Target, holo-[acyl-carrier-protein] synthase from the Terrabacteria group: MIDGLGTDIIEIARIEAAMNRSPAFSKRLFTEAEVSYCSARGRPAQHFAGRFAAKEAVIKALGRAVPWREIEILNDERGKPVCTLHGKAREIAAGRRVLVSISHCETYSTAVAIALLEA
Starting binder, a nanobody: DVQLVESGGGLVQAGGSLRVSCAASGRTSSIELMGWFRQAPGKEREFVAAIISSDGSTYYADSVKGRFTISRDSAKNTVYLQMNSLKPEDTAVYYCAAMQFLSSRPGLQEALVDYWGQGTQVTVSS

In silico complex, binder last:
Amino acid sequence: MIDGLGTDIIEIARIEAAMNRSPAFSKRLFTEAEVSYCSARGRPAQHFAGRFAAKEAVIKALGRAVPWREIEILNDERGKPVCTLHGKAREIAAGRRVLVSISHCETYSTAVAIALLEA
Amino acid sequence: DVQLVESGGGLVQAGGSLRVSCAASGRTSSIELMGWFRQAPGKEREFVAAIISSDGSTYYADSVKGRFTISRDSAKNTVYLQMNSLKPEDTAVYYCAAMQFLSSRPGLQEALVDYWGQGTQVTVSS
Repeated sequence: MIDGLGTDIIEIARIEAAMNRSPAFSKRLFTEAEVSYCSARGRPAQHFAGRFAAKEAVIKALGRAVPWREIEILNDERGKPVCTLHGKAREIAAGRRVLVSISHCETYSTAVAIALLEA
Repeated sequence: DVQLVESGGGLVQAGGSLRVSCAASGRTSSIELMGWFRQAPGKEREFVAAIISSDGSTYYADSVKGRFTISRDSAKNTVYLQMNSLKPEDTAVYYCAAMQFLSSRPGLQEALVDYWGQGTQVTVSS
């Protein structure tokens, strides 16, 4: 049963500018694994923006603020983004499974998150 | 970069009023949202109020709505928090905060704050 739904859209250029202005921006919001993955892509800012949008969507789907680094979005072997919740974020999820999907165009990244009650 | 300096904190009796201010200096044109968090002893820092630089829209925590007013003097790059009908539970260190871009979620998002002030103490005696 779907317990929550969230979506977000963000300009890639705004994320890139925030990262360039403040190196702490990336450090506060992304895990080391996420930074390593995104930085290795041909268009790093696009991938950072996708994860930003995904974390925003997850927060909206859960309905409560959670620590951003405890929402970890990494790709599985097929390239599908998978959300893993750690620490406080996992406690707030209270056993709900969170699914994410990320899409982008040249200028925007968008994401959807669904929080599922396990039956 | 950007520096935020709070002033105006102090001791006030319950029911009284106090105004705190936050002056921003440096590359202030990049700031899209400014406002206030507070932290009482032994508690987590919590959102209080925010104002959007471009259109002056304001956001308030439920606990302060109707009592606190945030305002901006764009010529001075200064944000004010007018606190009326103060209660002992309003006792906290008040932190100025600034964000470089708006989130789709309302108000100040602590994780997205780019710049913090050092805080000013507000003490409300009973």

Residues are numbered sequentially along each chain shown, not by an antibody scheme. The structures and the outcomes alike are computed: every stronger-or-weaker call rests on interface scores taken from predicted structures, not on measured binding.

The site on the target is mostly helical and mixes two kinds of surface. One is greasy, with I10, I15, A18, F25, L29, F52, I59 and W68. The other is strongly basic, with R14, R21, R28, K60 and K88, relieved by the acid E56. A loop from G63 to P67 borders it.

The starting nanobody is modelled to meet this site mainly through its long CDR3. There, binder F101 sits against target I10, R14, I15 and F52, while L112 lies among L29, F52 and W68. Around them, Q100 hydrogen-bonds to R21, S103 to E56, and S104 to D8 and K60. R105 forms a salt bridge with E56, and D114 forms one with R28. The backbones of A111 and V113 also hydrogen-bond to R28. From CDR1, R27 and S30 rest on R21, and E32 pairs with R14.

Each variant below is compared with the working design, meaning the best design so far. Its mutations are kept only if it is predicted to be better.

## R27→L with V113→H

With R27→L in CDR1 and V113→H in CDR3, the variant is expected to be a much weaker binder, so the working design stayed as it was. R27 had rested on target R21, and V113 had offered a backbone hydrogen bond to R28. The model could not place either new residue reliably. Histidine is bulkier than valine and may crowd its stretch of CDR3, but the pair cannot be separated here.

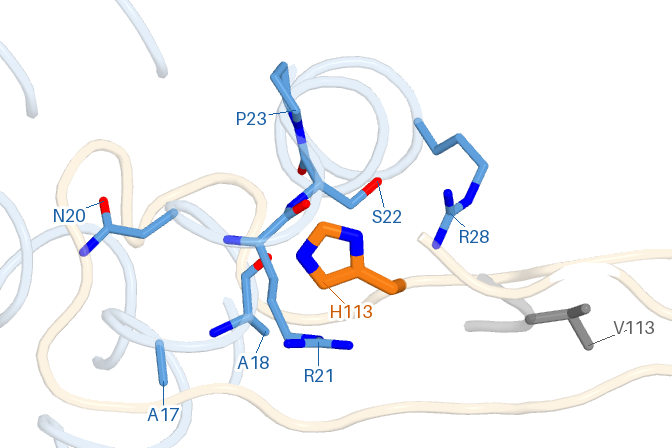
In this close-up of R27→L with V113→H, the old V113 side chain is gray, the new H113 orange and nearby target residues, including R21 and R28, blue. Throughout, dashed lines are the polar contacts of just the one model drawn; the description keeps to bonds found in a majority of the models.

## L112→F with D114→E

L112→F and D114→E, both in CDR3, gave a predicted loss, and neither was kept. L112 had filled a greasy spot between target L29, F52 and W68; D114 had paired with R28. Neither replacement settled into a trustworthy position. Glutamate keeps the negative charge, so the larger phenylalanine may be the poorer fit, though this variant alone cannot show it.

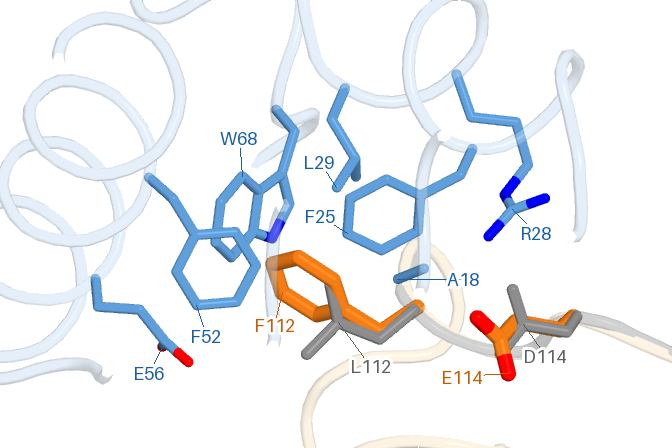
L112→F and D114→E are shown near target R28, L29, F52 and W68.

## S104→K

The single mutation S104→K is expected to make a much weaker binder, and the working design was unchanged. S104 is a small CDR3 residue that had hydrogen-bonded to target D8 and K60. Lysine found no dependable placement there. A likely reason is charge: it brings a second positive group up to K60.

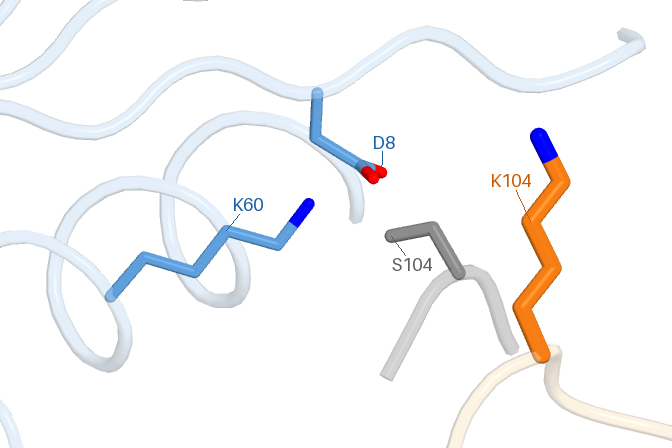
S104→K is shown beside target D8 and K60.

## A111→Q with D114→F

A111→Q and D114→F together brought a predicted loss, so both were dropped. A111 had touched target W68 and given a backbone hydrogen bond to R28, while D114 had held R28 through a salt bridge. The modelled contacts of both new residues were too uncertain to read. Phenylalanine has no charge to offer R28, which may account for part of the loss.

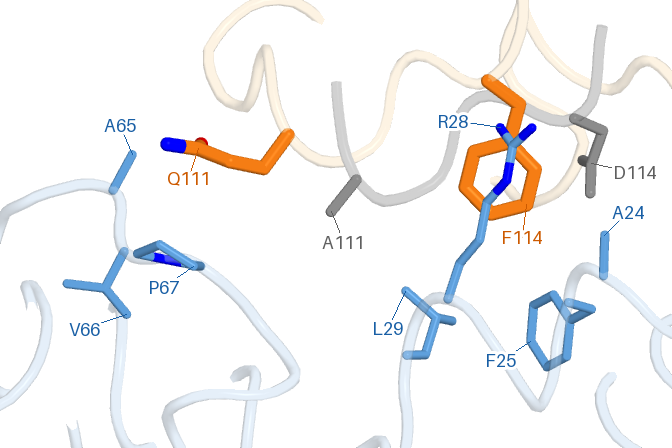
A111→Q and D114→F are shown with target R28, L29 and the loop residues A65 to P67.

## V113→T

V113→T, made alone, is expected to be a stronger binder, and T113 joined the working design. The contacts do not explain why. V113 had given R28 a backbone hydrogen bond, whereas T113 has only a marginal touch on the same residue. Threonine is close to valine in size but more polar, so it may simply suit a partly exposed position.

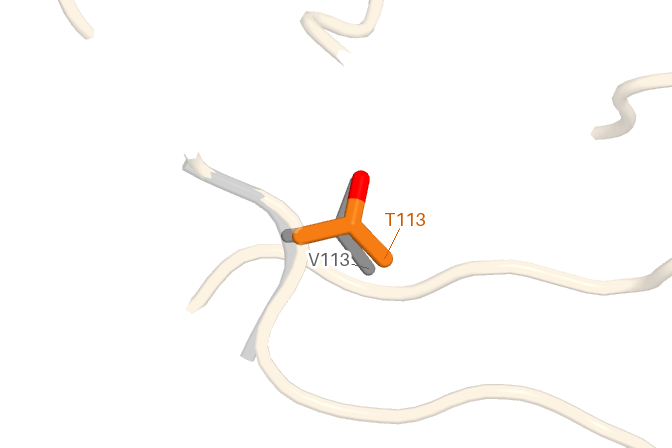
V113→T is shown with no target residue close enough to be drawn.

## L112→V with D114→F

For L112→V combined with D114→F, the prediction was a large loss, and the working design kept L112 and D114. The first mutation trims the side chain lying among target L29, F52 and W68; the second removes the acid facing R28. No reliable contacts were modelled for either replacement. Both a smaller greasy group and a missing charge could hurt, and this variant does not say which matters more.

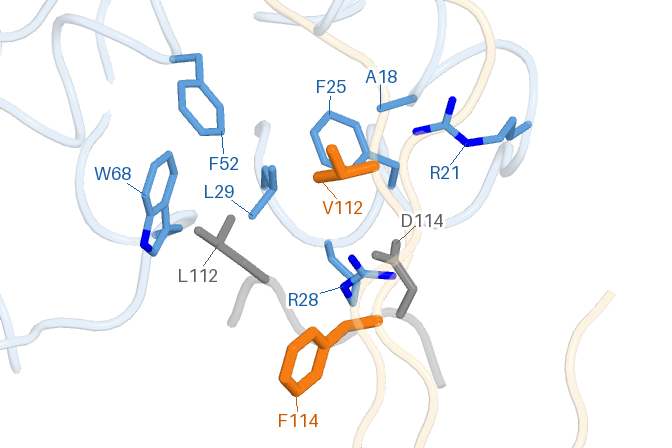
L112→V and D114→F are shown near target R28, L29, F52 and W68.

## R105→L with A111→D

R105→L and A111→D, two CDR3 mutations made together, produced a large predicted gain, and both were carried forward. R105 had bridged to target E56 and lain on I59 and K60; L105 gives up that salt bridge and keeps I59. D111 retains the backbone hydrogen bond to R28 and the contact with W68, and its side chain adds a hydrogen bond to the backbone of W68. Elsewhere, F101 reached A18 and the backbone of S104 reached E56. An acid suits this basic surface, but the gain belongs to the pair.

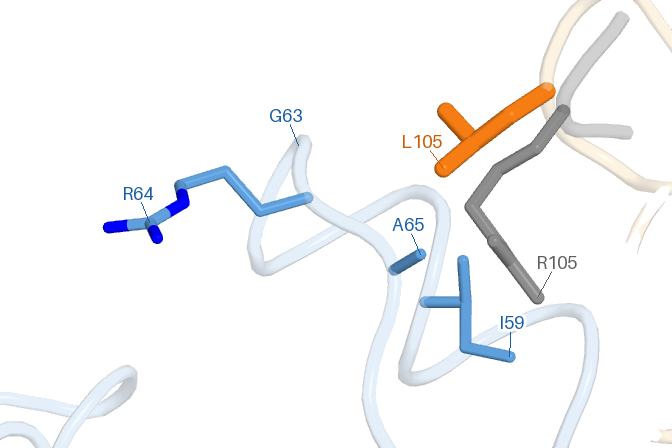
R105→L is shown with target I59, G63, R64 and A65.

## L112→V

L112→V was also tried alone, and it is expected to be a much weaker binder; L112 remained. With D114 untouched, the loss can be assigned to this position. Leucine had lain against target L29, F52 and W68, while valine had no confidently modelled contacts. Being one carbon shorter, valine probably fills the greasy space less well.

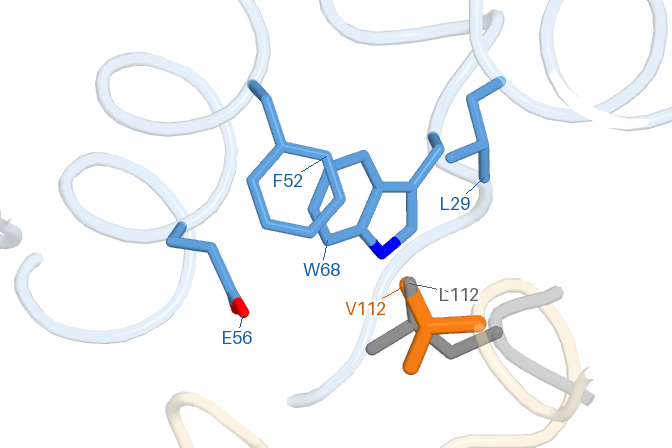
L112→V is shown among target L29, F52, E56 and W68.

## Q100→L with D114→P

Q100→L and D114→P, both in CDR3, came with a large predicted loss, so the working design did not change. Q100 had hydrogen-bonded to target R21 and rested on it; D114 had paired with R28. The model gave no firm position for the new residues. Neither leucine nor proline has a polar side chain to offer an arginine, a plausible cause that leaves the two mutations' shares unknown.

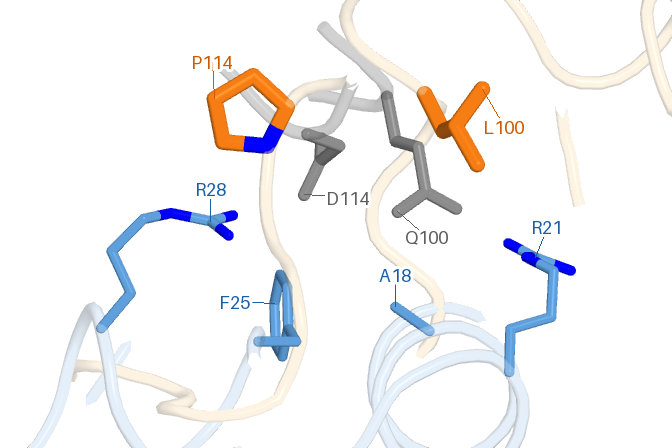
Q100→L and D114→P are shown near target R21 and R28.

## F101→Q with D114→Y

F101→Q with D114→Y is expected to be a far weaker binder, and neither mutation was kept. By this stage F101 was the most buried-looking contact, touching target I10, R14, I15, A18, F25 and F52, and D114 still bridged to R28. No steady arrangement emerged for Q101 or Y114. A polar glutamine is a poor match for so greasy a pocket, although the loss of the acid at 114 may also contribute.

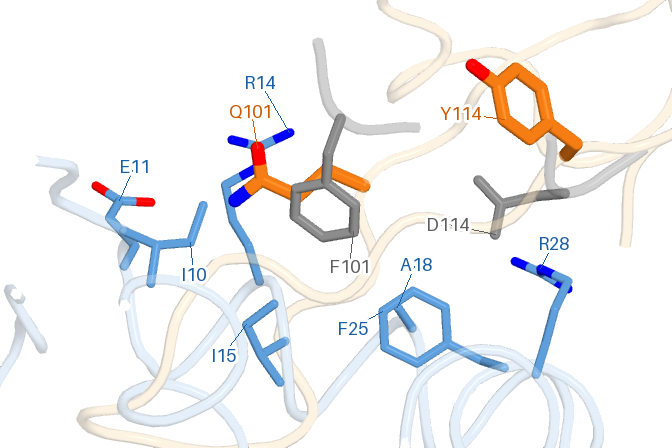
F101→Q and D114→Y are shown with target I10, I15, F25 and R28.

## E32→I with D111→P

E32→I in CDR1 and D111→P in CDR3 gave a large predicted loss, leaving the working design in place. Residue 32 had no steady target contact before or after. D111 had engaged R28 and W68; P111 appears in a different pose, against A18, S22 and F25, with a backbone hydrogen bond to R21. Proline cannot replace the aspartate side chain's hydrogen bond to W68, which may be part of the cost.

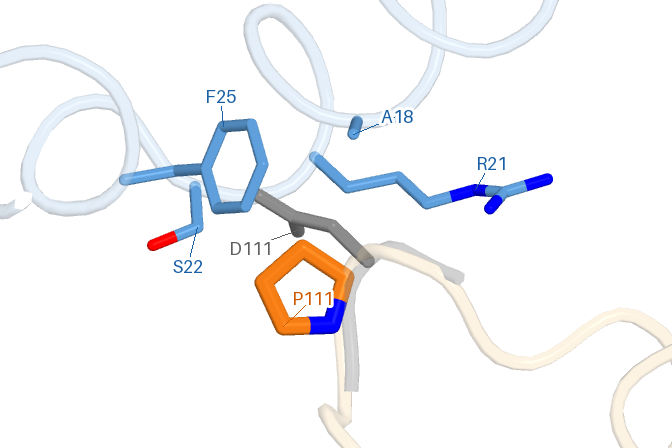
D111→P is shown with target A18, R21, S22 and F25.

## R27→N

R27→N on its own was predicted to be about as good as the working design, which therefore kept R27. In this version of the complex, neither arginine nor asparagine at this CDR1 position had a steady contact with the target. That fits a mutation with little effect.

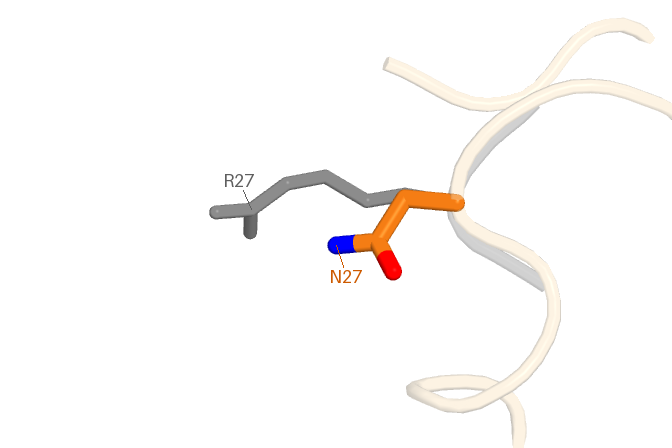
R27→N is shown with no target residue close enough to be drawn.

## S30→D with M99→Q

S30→D in CDR1 and M99→Q in CDR3 together made a variant expected to bind more strongly, and both entered the working design. S30 had only grazed target R21, whereas D30 forms a salt bridge with it, as opposite charges should. Residue 99 had no steady target contact either way. L105 also gained G63, and Q109 gained A65 and a hydrogen bond to W68. D30 is the more visible source of the gain, but no variant separates the two.

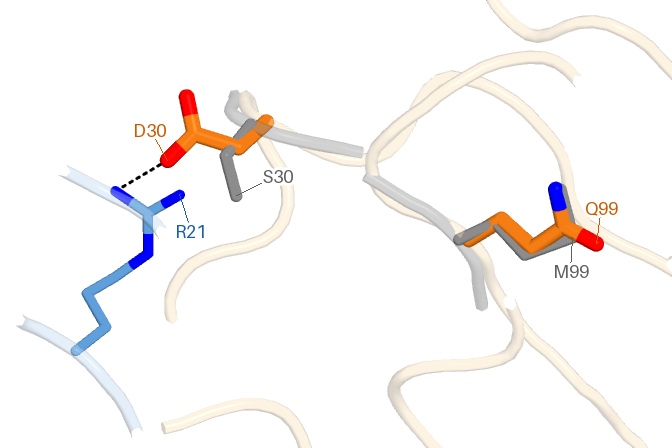
S30→D and M99→Q are shown with target R21.

## E32→Q with T113→V

E32→Q and T113→V came out level with the working design in the predictions, so neither was adopted. E32 had again been pairing with target R14; neutral Q32 had no steady contact. Residue 113 scarcely met R28 in either form. Nearby, S103 gained a hydrogen bond to E56 and S104 one to D8, while S104 lost its packing against E56 and K60. These exchanges may roughly cancel.

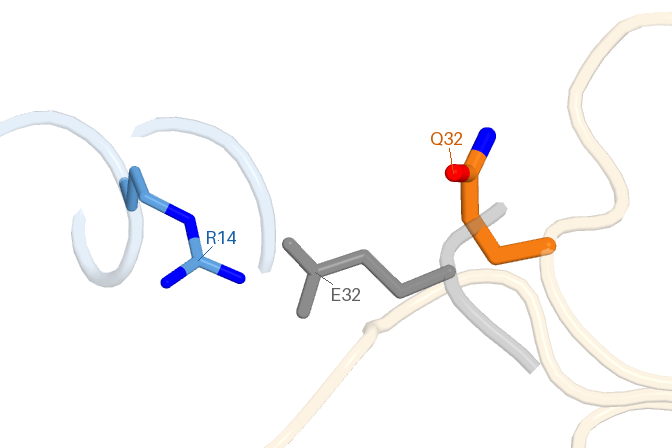
E32→Q is shown beside target R14.

## F101→D with S104→H

F101→D and S104→H produced a large predicted loss, and the working design held. F101 had covered six target residues; D101 kept only a backbone hydrogen bond to R14. L102 moved onto R14, F25 and F52, only partly covering the gap. H104 hydrogen-bonded to D8 and kept a backbone link to E56, but lost the serine side chain's bonds there. A charged aspartate is ill suited to the greasy pocket, though the histidine may share the blame.

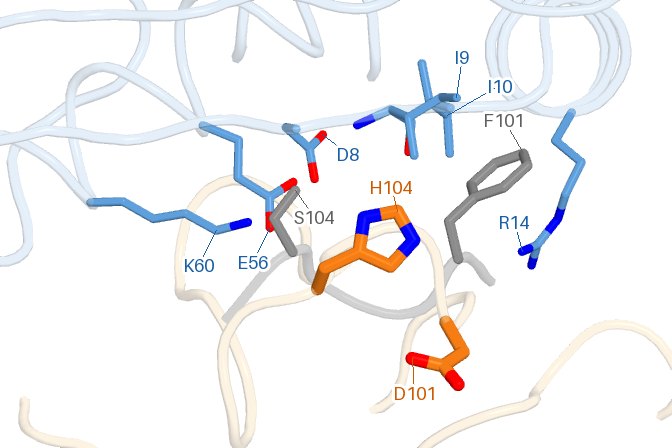
F101→D and S104→H are shown with target D8, I10, R14, E56 and K60.

## L112→F

L112→F, this time alone, is expected to be a much weaker binder, and L112 stayed. F112 still met target F52 and W68 and added E56, but lost L29. L105 also lost G63, and Q109 lost both A65 and its hydrogen bond to W68. The bulk of phenylalanine probably disturbs its neighbors.

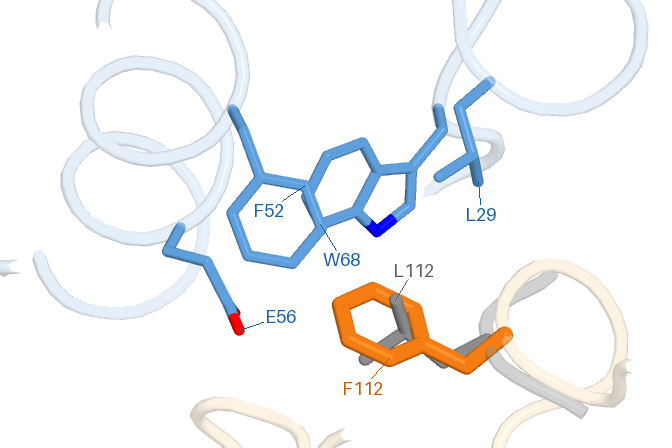
L112→F is shown among target L29, F52, E56 and W68.

## E32→D with L105→R

E32→D with L105→R was predicted to be a far weaker binder, so E32 and L105 were retained. R105 recovered the salt bridge to target E56 and lay on I59 and K60, but the leucine's contacts with G63, R64 and A65 disappeared. D32 hardly reached R14, and Q100 lost its bonds to R14 and R21. Arginine's positive charge near K60 may offset what E56 offers; the contribution of E32→D remains open.

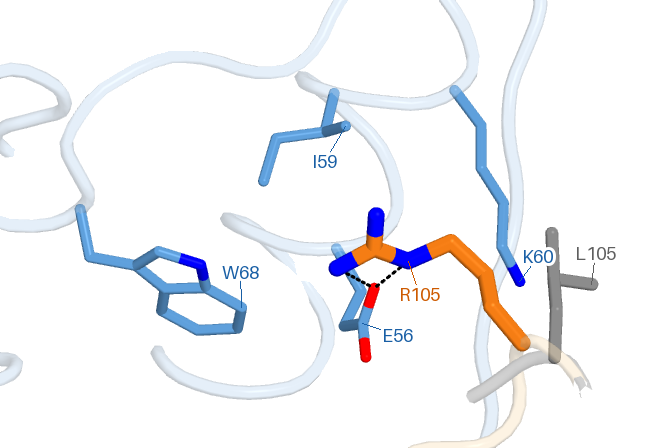
L105→R is shown with target E56, I59, K60 and W68.

## S104→N with D111→Y

S104→N and D111→Y brought another large predicted loss, and neither was carried forward. N104 turned toward target D8 and I9, keeping only a backbone hydrogen bond to E56. Y111 held R28 through its backbone and reached V66, P67 and K88, but gave up W68. The pose shifted, and D30 lost its salt bridge with R21. Tyrosine is larger than aspartate and uncharged, which may explain some of this.

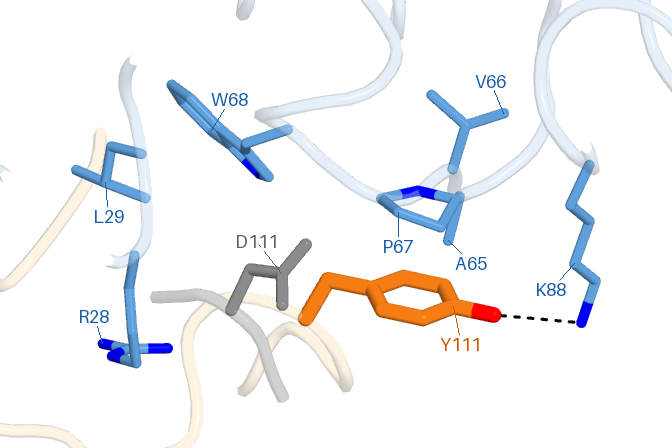
D111→Y is shown with target R28, V66, P67, W68 and K88.

## The best design

The best predicted design is the variant that introduced D30 and Q99. It also carries L105, D111 and T113, and is expected to be a far stronger binder than the starting nanobody.

Best design: DVQLVESGGGLVQAGGSLRVSCAASGRTSDIELMGWFRQAPGKEREFVAAIISSDGSTYYADSVKGRFTISRDSAKNTVYLQMNSLKPEDTAVYYCAAQQFLSSLPGLQEDLTDYWGQGTQVTVSS

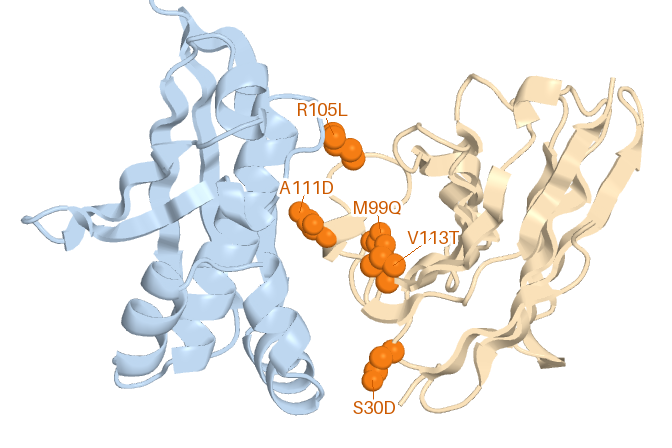
The whole complex is shown with the target pale blue, the nanobody pale orange and the side chains that differ from the start as orange spheres.

## What this target wants from a binder

The predictions favor a greasy core in CDR3. Position 112 gives the clearest lesson: leucine suits the space between target L29, F52 and W68, while valine and phenylalanine each failed alone. Position 101 appears to want phenylalanine for the pocket around I10, I15, F25 and F52. Polar glutamine and charged aspartate both did badly there, though always alongside another mutation.

Around that core, acids suit the basic rim. D30 toward R21, D111 beside R28 and W68, and D114 against R28 all fit this pattern. None was isolated, but every replacement tried at 111 or 114 in a design already carrying that aspartate came with a predicted loss. E32 can pair with R14, yet the level result with glutamine suggests that this bridge is not essential.

Position 104 favors a small serine near E56 and K60. Lysine failed there alone, while histidine and asparagine failed in company. At 105, leucine against I59 and the neighboring loop looks better than arginine, even though arginine can bridge to E56; both comparisons included a second mutation. Q100 is worth keeping for its hydrogen bond to R21, again with that caution.

Positions 27 and 113 seem more forgiving. Asparagine matched arginine at 27, and threonine helped at 113 when first introduced, but a later return to valine, made with E32→Q, showed no net cost. The predictions therefore advise against adding positive charge beside K60, putting polar groups in the greasy pocket, or changing the size of L112.